Reshaping an antibody interface against a DUF2116 zinc-ribbon protein

The starting design was an antibody Fv set against a DUF2116 family Zn-ribbon domain-containing protein from a Saprospirales bacterium. It lay across the target's strands and the loop following a nearby helix.

Target sequence: MCKTCMECNSPINGRADKKFCNDDCRSAWHNKSNSDANNFVRTVNKILRRNRRILHKLYQRGETAVNRERLIEEGFAFGYYTNERIAKNGHPQKYCYEVGIVEMDTRNLNLIKMNI

Starting design: VH: QVQLQQSDAELVKPGASVKISCKASGYDFTQYPIHWVKQKPEQGLEWIGYIDPSDGNAKYNEKFKGKATLTADKSSSTAYMQLNSLTSEDSAVYFCKMLDLPYWGQGTTLTVSS VL: DIVMTQSQKFMSTSLGNRVSVTCKASQNIGQSLAWFQQKPGQSPKTLIYSASSRNSGVPDRFTGSGSGTDFTLTINNVQSEDLAEYFCQQSRQLPHTFGGGTKLEIK

A model of the two together, with the target as the first chain:
């Protein structure tokens, strides 16, 4: 009686490598772990989708030369991107899916679109 | 060095069509829309529309639907504006431009004369 | 359509002075306004975007201000090369629309 179930803390008997008292406890423990990871992924994805929606709206209006204050006003979350590329001219391009930004200086940005 | 080079001035008869070109260089043509603007002497500026070279979609000022057709050729980095059924009202200078940069084409003068 | 109004069509000033070119939108456009300069016989050049952001290479003496419906382009220490027509343009909604222009003369 020297081991306890990782889910319910009940005593377990059996093999030295046994971690759960039954299949129900095993499933519950794994479901909790997967749920926490999925919640984090969903939270980040919501931010990324919101960022994309903001950039896409501005791009569709032809408002592609913007400053940081304009994006802050729209609720854009700086620091959340799907990927980054370096343009031929050396400027980093940060994308939220198919729409991205290029920082031209400390305040000024260009909106760009990925060719798909 | 970003550059927008437009085609030469055109002298055409009423009822004809014309295709004005805007060749882009010095940047990735597919990442920025190209806008078109009409300027008549003493009447100011009118926005015609834009072409998104990444997918070929265009947006038009309702006033120019049916008059103007905007296209882009990725392989030549060239945007085009076709004007149909020309009348004297279409005589103007036409510019291509990038909204987010100080770059305008040099302008293409269209003269429609009988 | 959003109507952009530049109430003064002509302005005259002397070298070194400060001038202000105004632009009024018929409805709230936030900061979605650009200013551009057109010298005689030349294509326009975008000076200011997002109401107050200078494009690269535009001198510090050009400043843009305003938000909502009332916007101003201020030219400090006017130089002879500032002889031009100045237009505003809104990009808040389609179709994009322009002001009627303000011609600046320098005595």
């Amino acid at each position: 009686m020297c081991k306890t179930c990782m889910e319910c803390n009940s005593p377990i008997n059996g093999r030295a490598d046994k971690k759960f008292c039954n299949d129900d406890c095993r499933s519950a423990w794994h479901n909790k772990s997967n749920s926490d990871a999925n919640n984090f992924v969903r939270t980040v994805n919501k931010i990324l989708r919101r960022n994309r929606r903001i950039l896409h709206k501005l791009y569709q209006r032809g408002e592609t030369a913007v400053n940081r204050e304009r994006l802050i006003e729209e609720g854009f979350a700086f620091g959340y991107y799907t990927n980054e590329r370096i343009a031929k001219n050396g400027h980093p391009q940060k994308y939220c899916y198919e729409v991205g930004i290029v920082e031209m200086d400390t305040r000024n940005l260009n909106l760009i679109k990925m060719n798909i | 060095q970003v550059q927008l080079q437009q085609s030469d001035a055109e002298l055409v008869k009423p009822g004809a069509s014309v295709k004005i070109s805007c060749k882009a260089s010095g940047y990735d043509f597919t990442q920025y829309p190209i806008h078109w603007v009409k300027q008549k002497p003493e009447q100011g500026l009118e926005w015609i529309g834009y072409i998104d070279p990444s997918d070929g979609n265009a947006k038009y000022n309702e006033k120019f639907k049916g008059k103007a057709t905007l296209t882009a050729d990725k392989s030549s980095s060239t945007a085009y504006m076709q004007l149909n059924s020309l009348t004297s009202e279409d005589s103007a200078v036409y510019f291509c431009k990038m909204l987010d940069l100080p770059y305008w084409g040099q302008g293409t003068t269209l003269t429609v004369s009988s | 359509d959003i109507v952009m109004t530049q109430s003064q069509k002509f302005m005259s000033t002397s070298l070194g002075n400060r001038v202000s070119v105004t632009c009024k939108a018929s409805q709230n456009i936030g900061q979605s306004l650009a200013w551009f300069q057109q010298k005689p016989g030349q294509s326009p050049k975008t000076l200011i975007y997002s109401a107050s952001s200078r494009n690269s290479g535009v001198p510090d003496r050009f400043t843009g201000s305003g938000s909502g419906t009332d916007f101003t382009l201020t030219i400090n220490n006017v130089q002879s090369e500032d002889l031009a027509e100045y237009f505003c343009q809104q990009s808040r909604q389609l179709p994009h629309t322009f002001g009627g222009g303000t011609k600046l003369e320098i005595k």

Residues are numbered sequentially along each chain. Heavy-chain Asp52 and Asp55 formed salt bridges with target Lys113, while heavy-chain Gln31 and Tyr32 rested against target Ile112. Light-chain residues reached target Arg61, Glu63, Ala65 and Asn108. All structures and outcomes here come from modelling, so they are plausible predictions that no experiment has checked.

The first design combined heavy-chain p.Tyr50Ser/light-chain p.Arg92Ser. The tyrosine had hydrogen-bonded to the backbone of target Gln60, and the arginine had sat near the like charges of target Arg61 and Arg70. Predicted binding was about level with the parent sequence, meaning the best design so far, and neither change was kept. Ser92 retained a backbone hydrogen bond to target Arg61, and heavy-chain Lys59 picked up target Gln60. Relief from repulsion may have offset the loss of the tyrosine.

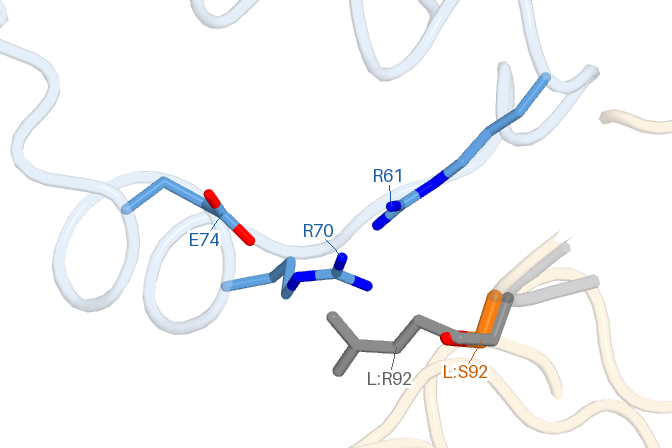
Light-chain p.Arg92Ser near target Arg61, Arg70 and Glu74, with the old side chain gray, the new one orange and target residues blue. Here and below, any dashes link polar atoms that lie close in one sampled model; a bond that most other predictions lack is treated as absent in the text.

Heavy-chain p.Tyr32Leu/p.Asp55Leu replaced a ring lying against target Asn110 and Ile112 and an acid paired with target Lys113. The design was predicted to bind worse and was dropped. It had no reliable placement on the target, so contacts could not explain the loss.

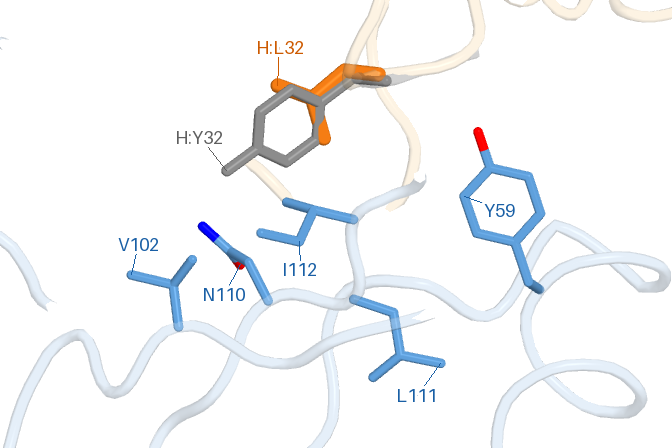
Heavy-chain p.Tyr32Leu laid onto the earlier design's pose, near target Asn110 and Ile112.

Heavy-chain p.Tyr32Lys exchanged the same ring for a long, flexible amine. The modelled interface improved, and this became the parent sequence. Lys32 still touched target Ile112 and now hydrogen-bonded to target Asn110, while heavy-chain Asp52 gained a hydrogen bond to target Tyr59. Lysine probably suited this mixed surface by offering both a hydrocarbon stem and a polar tip.

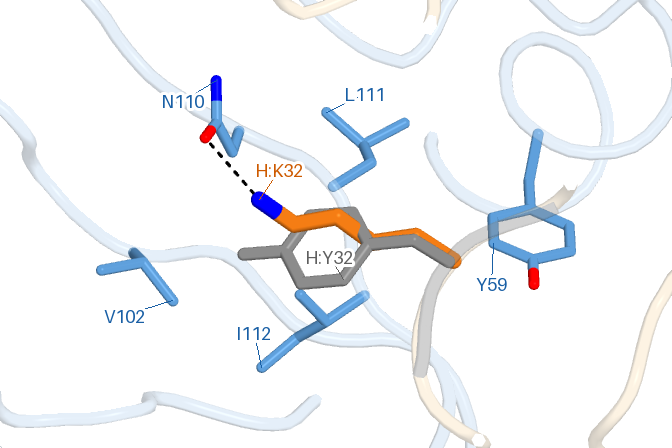
Heavy-chain p.Tyr32Lys beside target Tyr59, Asn110 and Ile112.

Heavy-chain p.Asp55Arg reversed the charge of a salt-bridge partner of target Lys113. Predicted binding was essentially unchanged, and aspartate stayed. Arg55 brought positive charge near that lysine but also leaned on target Ile116, which may have compensated.

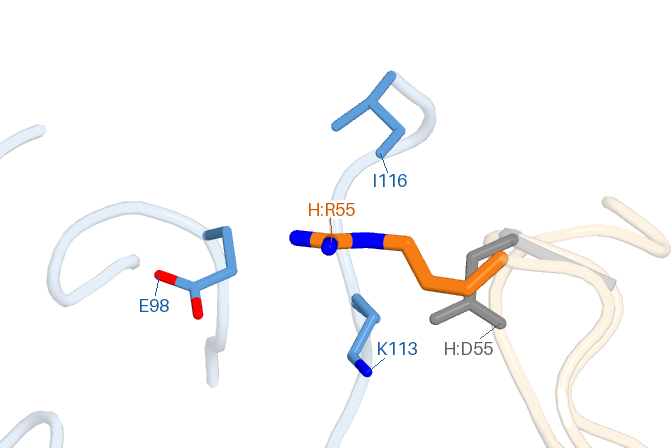
Heavy-chain p.Asp55Arg with target Glu98, Lys113 and Ile116.

Heavy-chain p.Asp55Leu replaced the same partner of target Lys113 with a hydrophobic residue. The design was predicted to bind far worse and was discarded. No dependable pose emerged. Since arginine had been tolerated, the position seemed to need a charged or polar side chain more than the salt bridge itself.

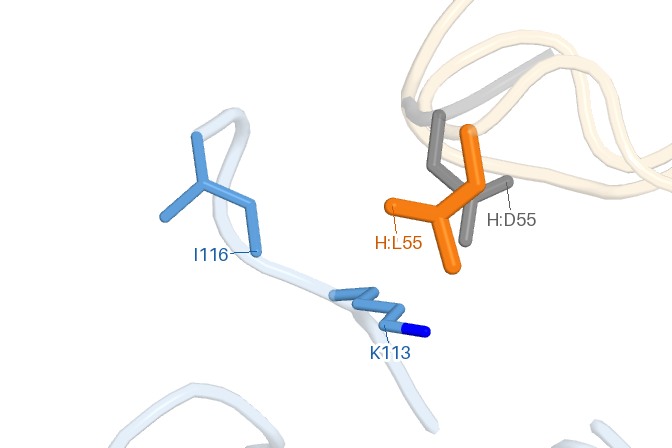
Heavy-chain p.Asp55Leu with target Lys113 and Ile116.

Light-chain p.Leu94Val shortened a side chain resting against target Arg61. The modelled interface deteriorated sharply, so leucine stayed. The binding arrangement became uncertain. Valine branches closer to the backbone and might have lacked the reach, though no contacts were available to support that idea.

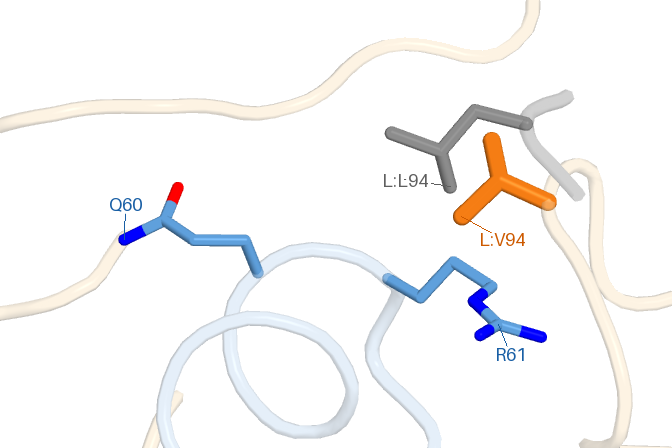
Light-chain p.Leu94Val beside target Gln60 and Arg61.

Light-chain p.Gly30Arg/p.Arg92Glu altered a glycine with no lasting target contact and the arginine facing target Arg61 and Arg70. The design was predicted to bind far better, and both changes entered the parent sequence.

Glu92 formed salt bridges with both target arginines. Arg30 paired with target Glu73 and lay against target Arg70 despite their like charges. Elsewhere, heavy-chain Thr30 and Lys32 gained hydrogen bonds to target Asn115 and Thr64, respectively, while heavy-chain Gln31 let go of target Tyr95, Ile112 and Lys113. Turning repulsion into attraction at position 92 is a plausible explanation, but neither change was tested alone.

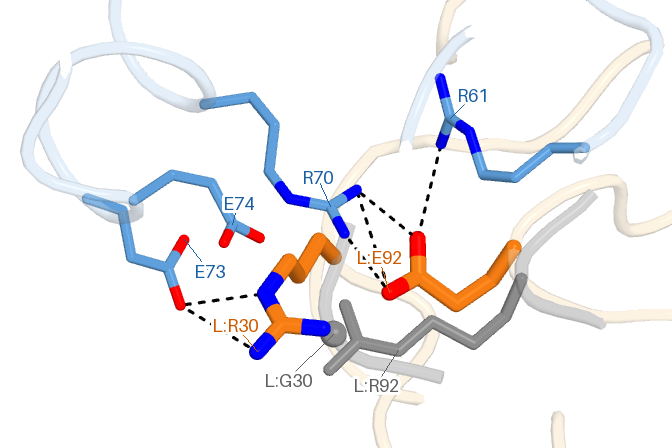
Light-chain p.Gly30Arg/p.Arg92Glu among target Arg61, Arg70, Glu73 and Glu74.

Light-chain p.Ser52Leu enlarged a residue that only grazed target Arg107. The modelled interface was neither better nor worse, and serine remained. Leucine made fuller contact with the arginine, apparently too little gain to matter.

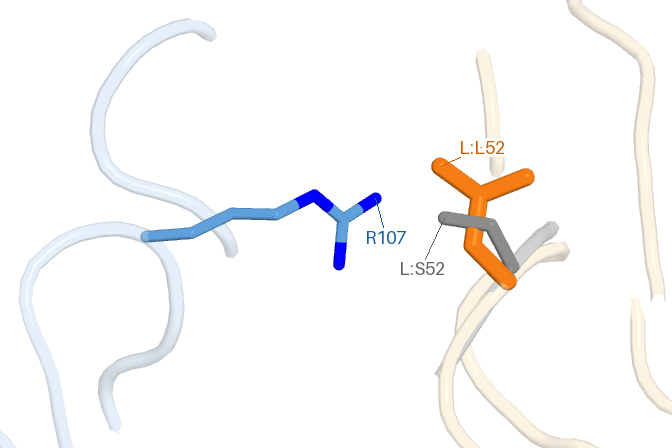
Light-chain p.Ser52Leu next to target Arg107.

In light-chain p.Ser91Thr/p.Leu94Met, the serine had hydrogen-bonded to target Glu63 and the leucine had rested on target Arg61. Predicted binding worsened, and the pair was set aside. Thr91 touched the glutamate without that bond, and Met94 only brushed target Gln60 and Arg61. Heavy-chain Thr30 also lost its bond to target Asn115, and heavy-chain Asp52 its packing against target Tyr59. Either change could have loosened the fit.

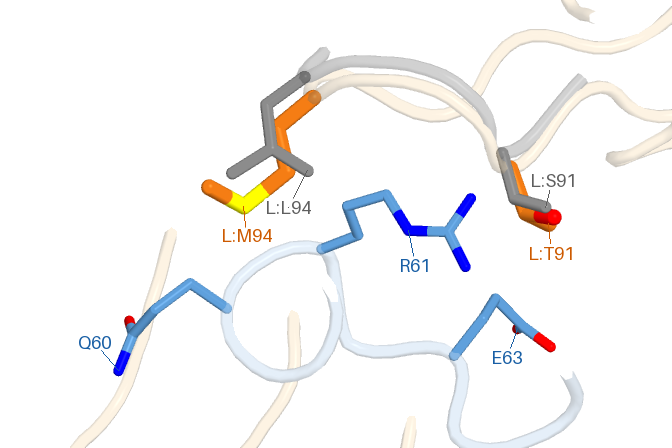
Light-chain p.Ser91Thr/p.Leu94Met with target Gln60, Arg61 and Glu63.

Heavy-chain p.Asp100Ser removed an acid in faint contact with target Thr64, Ala65 and Asn110. The modelled interface deteriorated, leaving the parent sequence as it was. Ser100 hydrogen-bonded to target Glu63, and some packing was gained elsewhere, but heavy-chain Lys32 lost its bond to target Thr64 and light-chain Arg30 its packing against target Glu73. The new bond may have come at the cost of a less favorable seating.

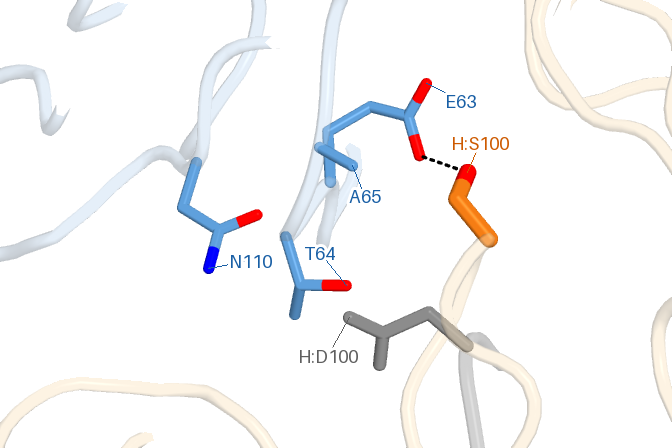
Heavy-chain p.Asp100Ser near target Glu63, Thr64, Ala65 and Asn110.

Light-chain p.Arg30Leu/p.Ser50Asp replaced the arginine paired with target Glu73 and a serine whose backbone bonded to target Arg107. The design was predicted to bind much worse and was not kept. It could not be positioned with confidence. Losing the salt bridge may have contributed, but the aspartate's effect could not be separated out.

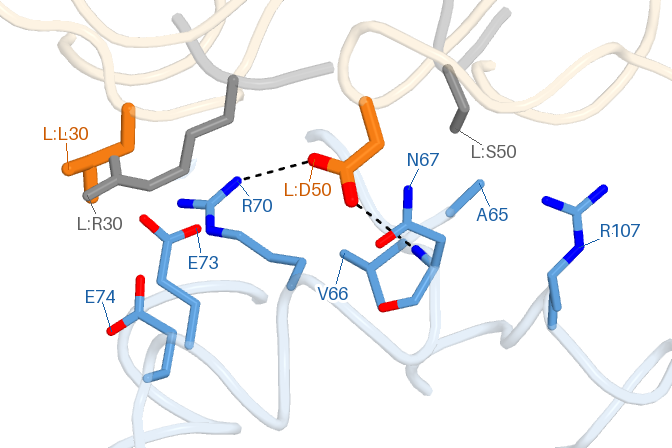
Light-chain p.Arg30Leu/p.Ser50Asp with target Asn67, Arg70, Glu73 and Arg107.

Heavy-chain p.Pro33Trp put a large aromatic side chain where proline had sat against target Gly62. The modelled interface deteriorated severely, and proline was retained. With no trustworthy pose to inspect, crowding against the target loop is only a guess at the cause.

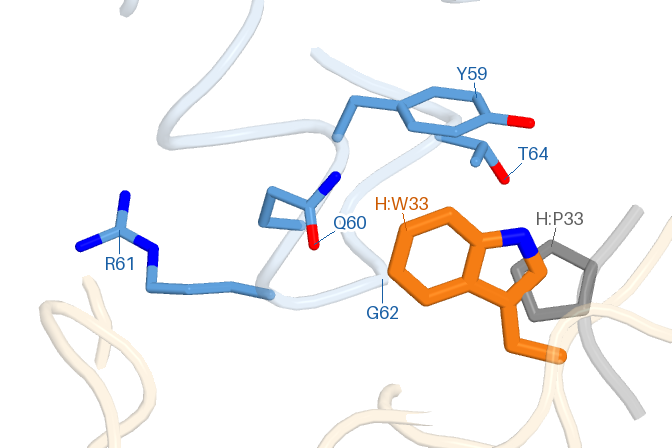
Heavy-chain p.Pro33Trp beside target Tyr59, Gly62 and Thr64.

Light-chain p.Ser32Asp/p.Ser50Asn changed serines that hydrogen-bonded to target Arg61 and, through the backbone, target Arg107. This design was predicted to bind worse and was dropped. Asp32 formed salt bridges with target Arg61 and Arg70, while Asn50 lost the backbone bond and merely skimmed the target around Ala65 and Asn108. Light-chain Glu92 already engaged those arginines, so another acid may have added too little to cover the loss.

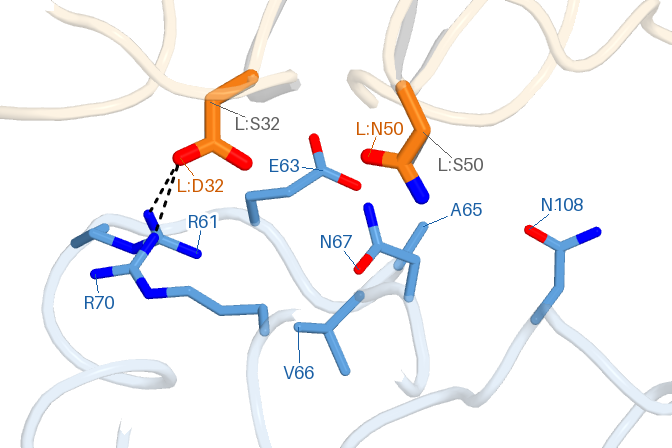
Light-chain p.Ser32Asp/p.Ser50Asn near target Arg61, Ala65, Arg70 and Asn108.

Heavy-chain p.Gln31Tyr/light-chain p.Ser53Tyr replaced a glutamine lightly touching target Tyr59 and Thr64 and a serine hydrogen-bonded to target Arg107. Predicted binding was far worse, and neither tyrosine was kept. The complex was too uncertain to show which ring was responsible, or why.

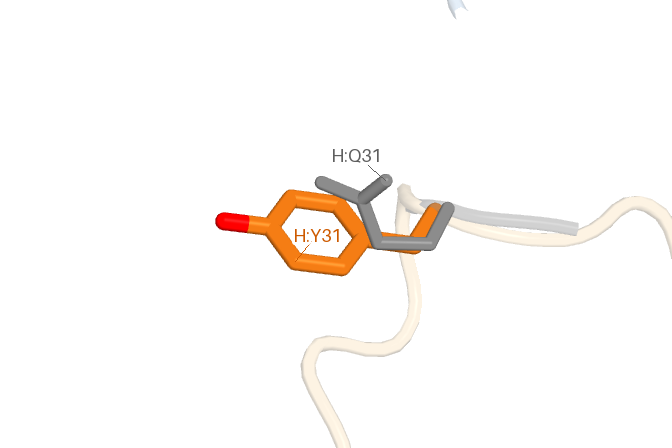
Heavy-chain p.Gln31Tyr laid onto the earlier design's pose, with no target residue close enough to draw.

In heavy-chain p.Asp52Gln/light-chain p.Gln31Ser, the aspartate had touched target Tyr59 and paired with target Lys113, and the glutamine had hydrogen-bonded to target Asn67 and Arg107. The modelled interface deteriorated, so the parent sequence stood. Gln52 kept the tyrosine contact without the salt bridge, Ser31 scarcely reached target Asn67, and heavy-chain Thr30 lost its bond to target Asn115. Lost charge, lost reach or both probably mattered.

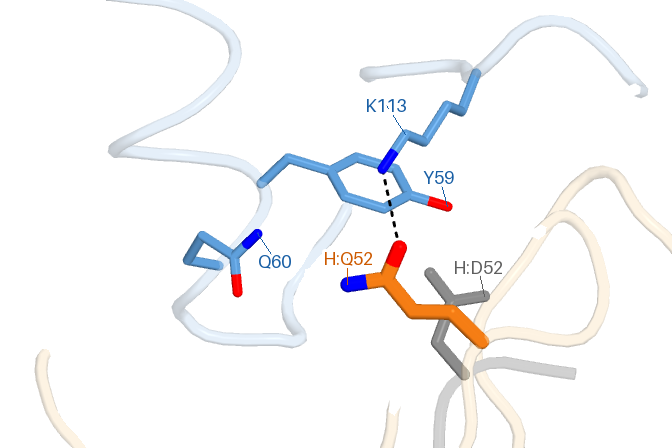
Heavy-chain p.Asp52Gln with target Tyr59, Gln60 and Lys113.

Heavy-chain p.Asp100Phe/light-chain p.Glu92Tyr swapped acids for aromatics. The aspartate had brushed target Thr64, Ala65 and Asn110, and the glutamate had bridged target Arg61 and Arg70. The design was predicted to bind far worse and was discarded. It yielded no credible pose, leaving both the added bulk and the missing salt bridges as possible causes.

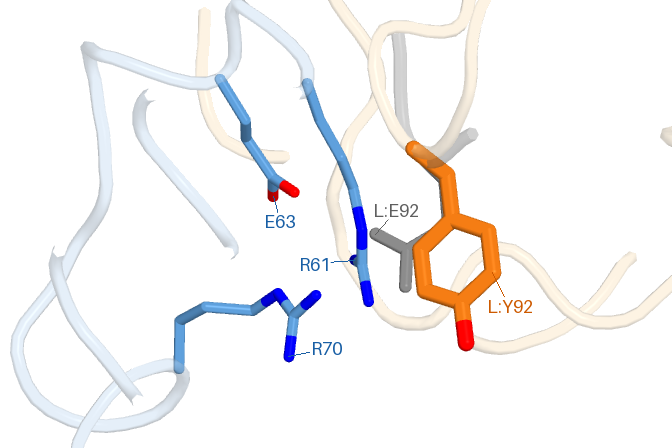
Light-chain p.Glu92Tyr near target Arg61, Glu63 and Arg70.

Heavy-chain p.Leu99Ala trimmed a hydrophobic side chain lying against target Glu63. The modelled interface improved, and alanine joined the parent sequence. Ala99 settled against target Thr64. Heavy-chain Gln31 recovered its backbone bond with target Lys113, heavy-chain Ser54 bonded to that lysine too, and heavy-chain Pro33 met target Tyr59. Heavy-chain Lys32 gave up its bond to target Thr64, and light-chain Arg30 its packing against target Glu73. Removing bulk likely let the heavy chain sit more snugly.

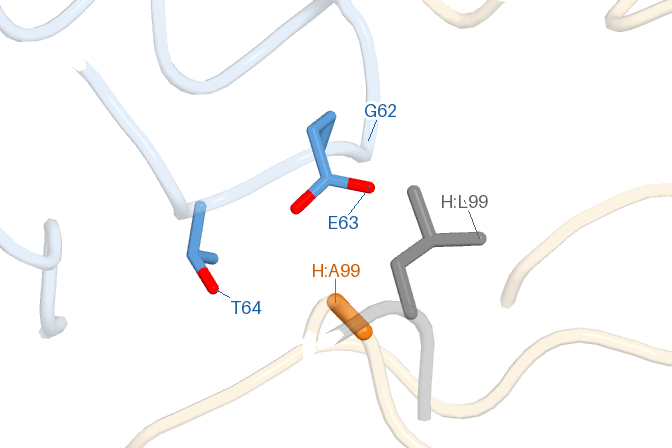
Heavy-chain p.Leu99Ala near target Gly62, Glu63 and Thr64, with the old binder laid onto the new pose.

Heavy-chain p.Asp100Gly removed an acid that by now hydrogen-bonded to target Thr64, Asn110 and the Ala65 backbone, while lying near the like charge of target Glu63. The design was predicted to bind better and became the parent sequence. Gly100 bonded to target Thr64 and Asn110 through its own backbone, and heavy-chain Lys32 gained bonds to both and to the backbone of target Leu111. Some contacts with target Gly62, Ala65 and Arg107 were lost. Charge relief alone seems insufficient, since serine had fared worse here. Glycine's small size or flexibility may have helped, as may the neighboring Ala99, which the serine design lacked.

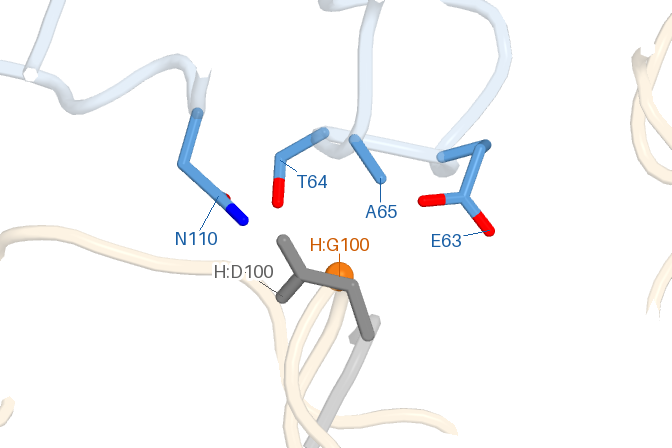
Heavy-chain p.Asp100Gly near target Glu63, Thr64, Ala65 and Asn110.

The best design overall carried heavy-chain p.Tyr32Lys/p.Leu99Ala/p.Asp100Gly and light-chain p.Gly30Arg/p.Arg92Glu. It was predicted to bind far better than the starting design, with a confidently modelled interface.

Final design: VH: QVQLQQSDAELVKPGASVKISCKASGYDFTQKPIHWVKQKPEQGLEWIGYIDPSDGNAKYNEKFKGKATLTADKSSSTAYMQLNSLTSEDSAVYFCKMAGLPYWGQGTTLTVSS VL: DIVMTQSQKFMSTSLGNRVSVTCKASQNIRQSLAWFQQKPGQSPKTLIYSASSRNSGVPDRFTGSGSGTDFTLTINNVQSEDLAEYFCQQSEQLPHTFGGGTKLEIK

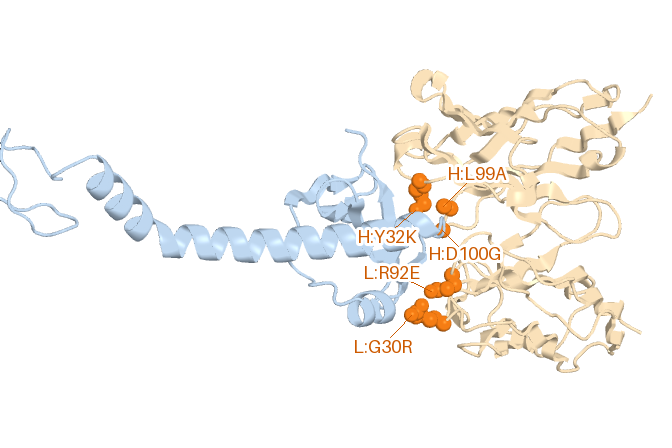
The whole final complex, with the target pale blue, the binder pale orange and side chains that differ from the start as orange spheres.

Against this target, the predictions favored matched charges: an acid at light-chain 92 facing target Arg61 and Arg70, together with an arginine at light-chain 30 reaching target Glu73. Aspartates at heavy-chain 52 and 55 held target Lys113, although position 55 also accepted arginine. Around target Thr64 and Asn110, the predictions favored lysine at heavy-chain 32, with alanine and glycine at heavy-chain 99 and 100, small residues whose backbones did the hydrogen bonding.

They also favored keeping proline at heavy-chain 33 and leucine at light-chain 94, where tryptophan and valine, respectively, were very costly, and avoiding leucine at heavy-chain 55. Paired changes suggested, less firmly, preserving light-chain Gln31 and Ser91 for their bonds to target Asn67 and Glu63. Every design that introduced an aromatic ring was predicted to bind far worse, so at the positions tried, this largely polar surface appeared to prefer complementary charge and a close fit to added hydrophobic bulk.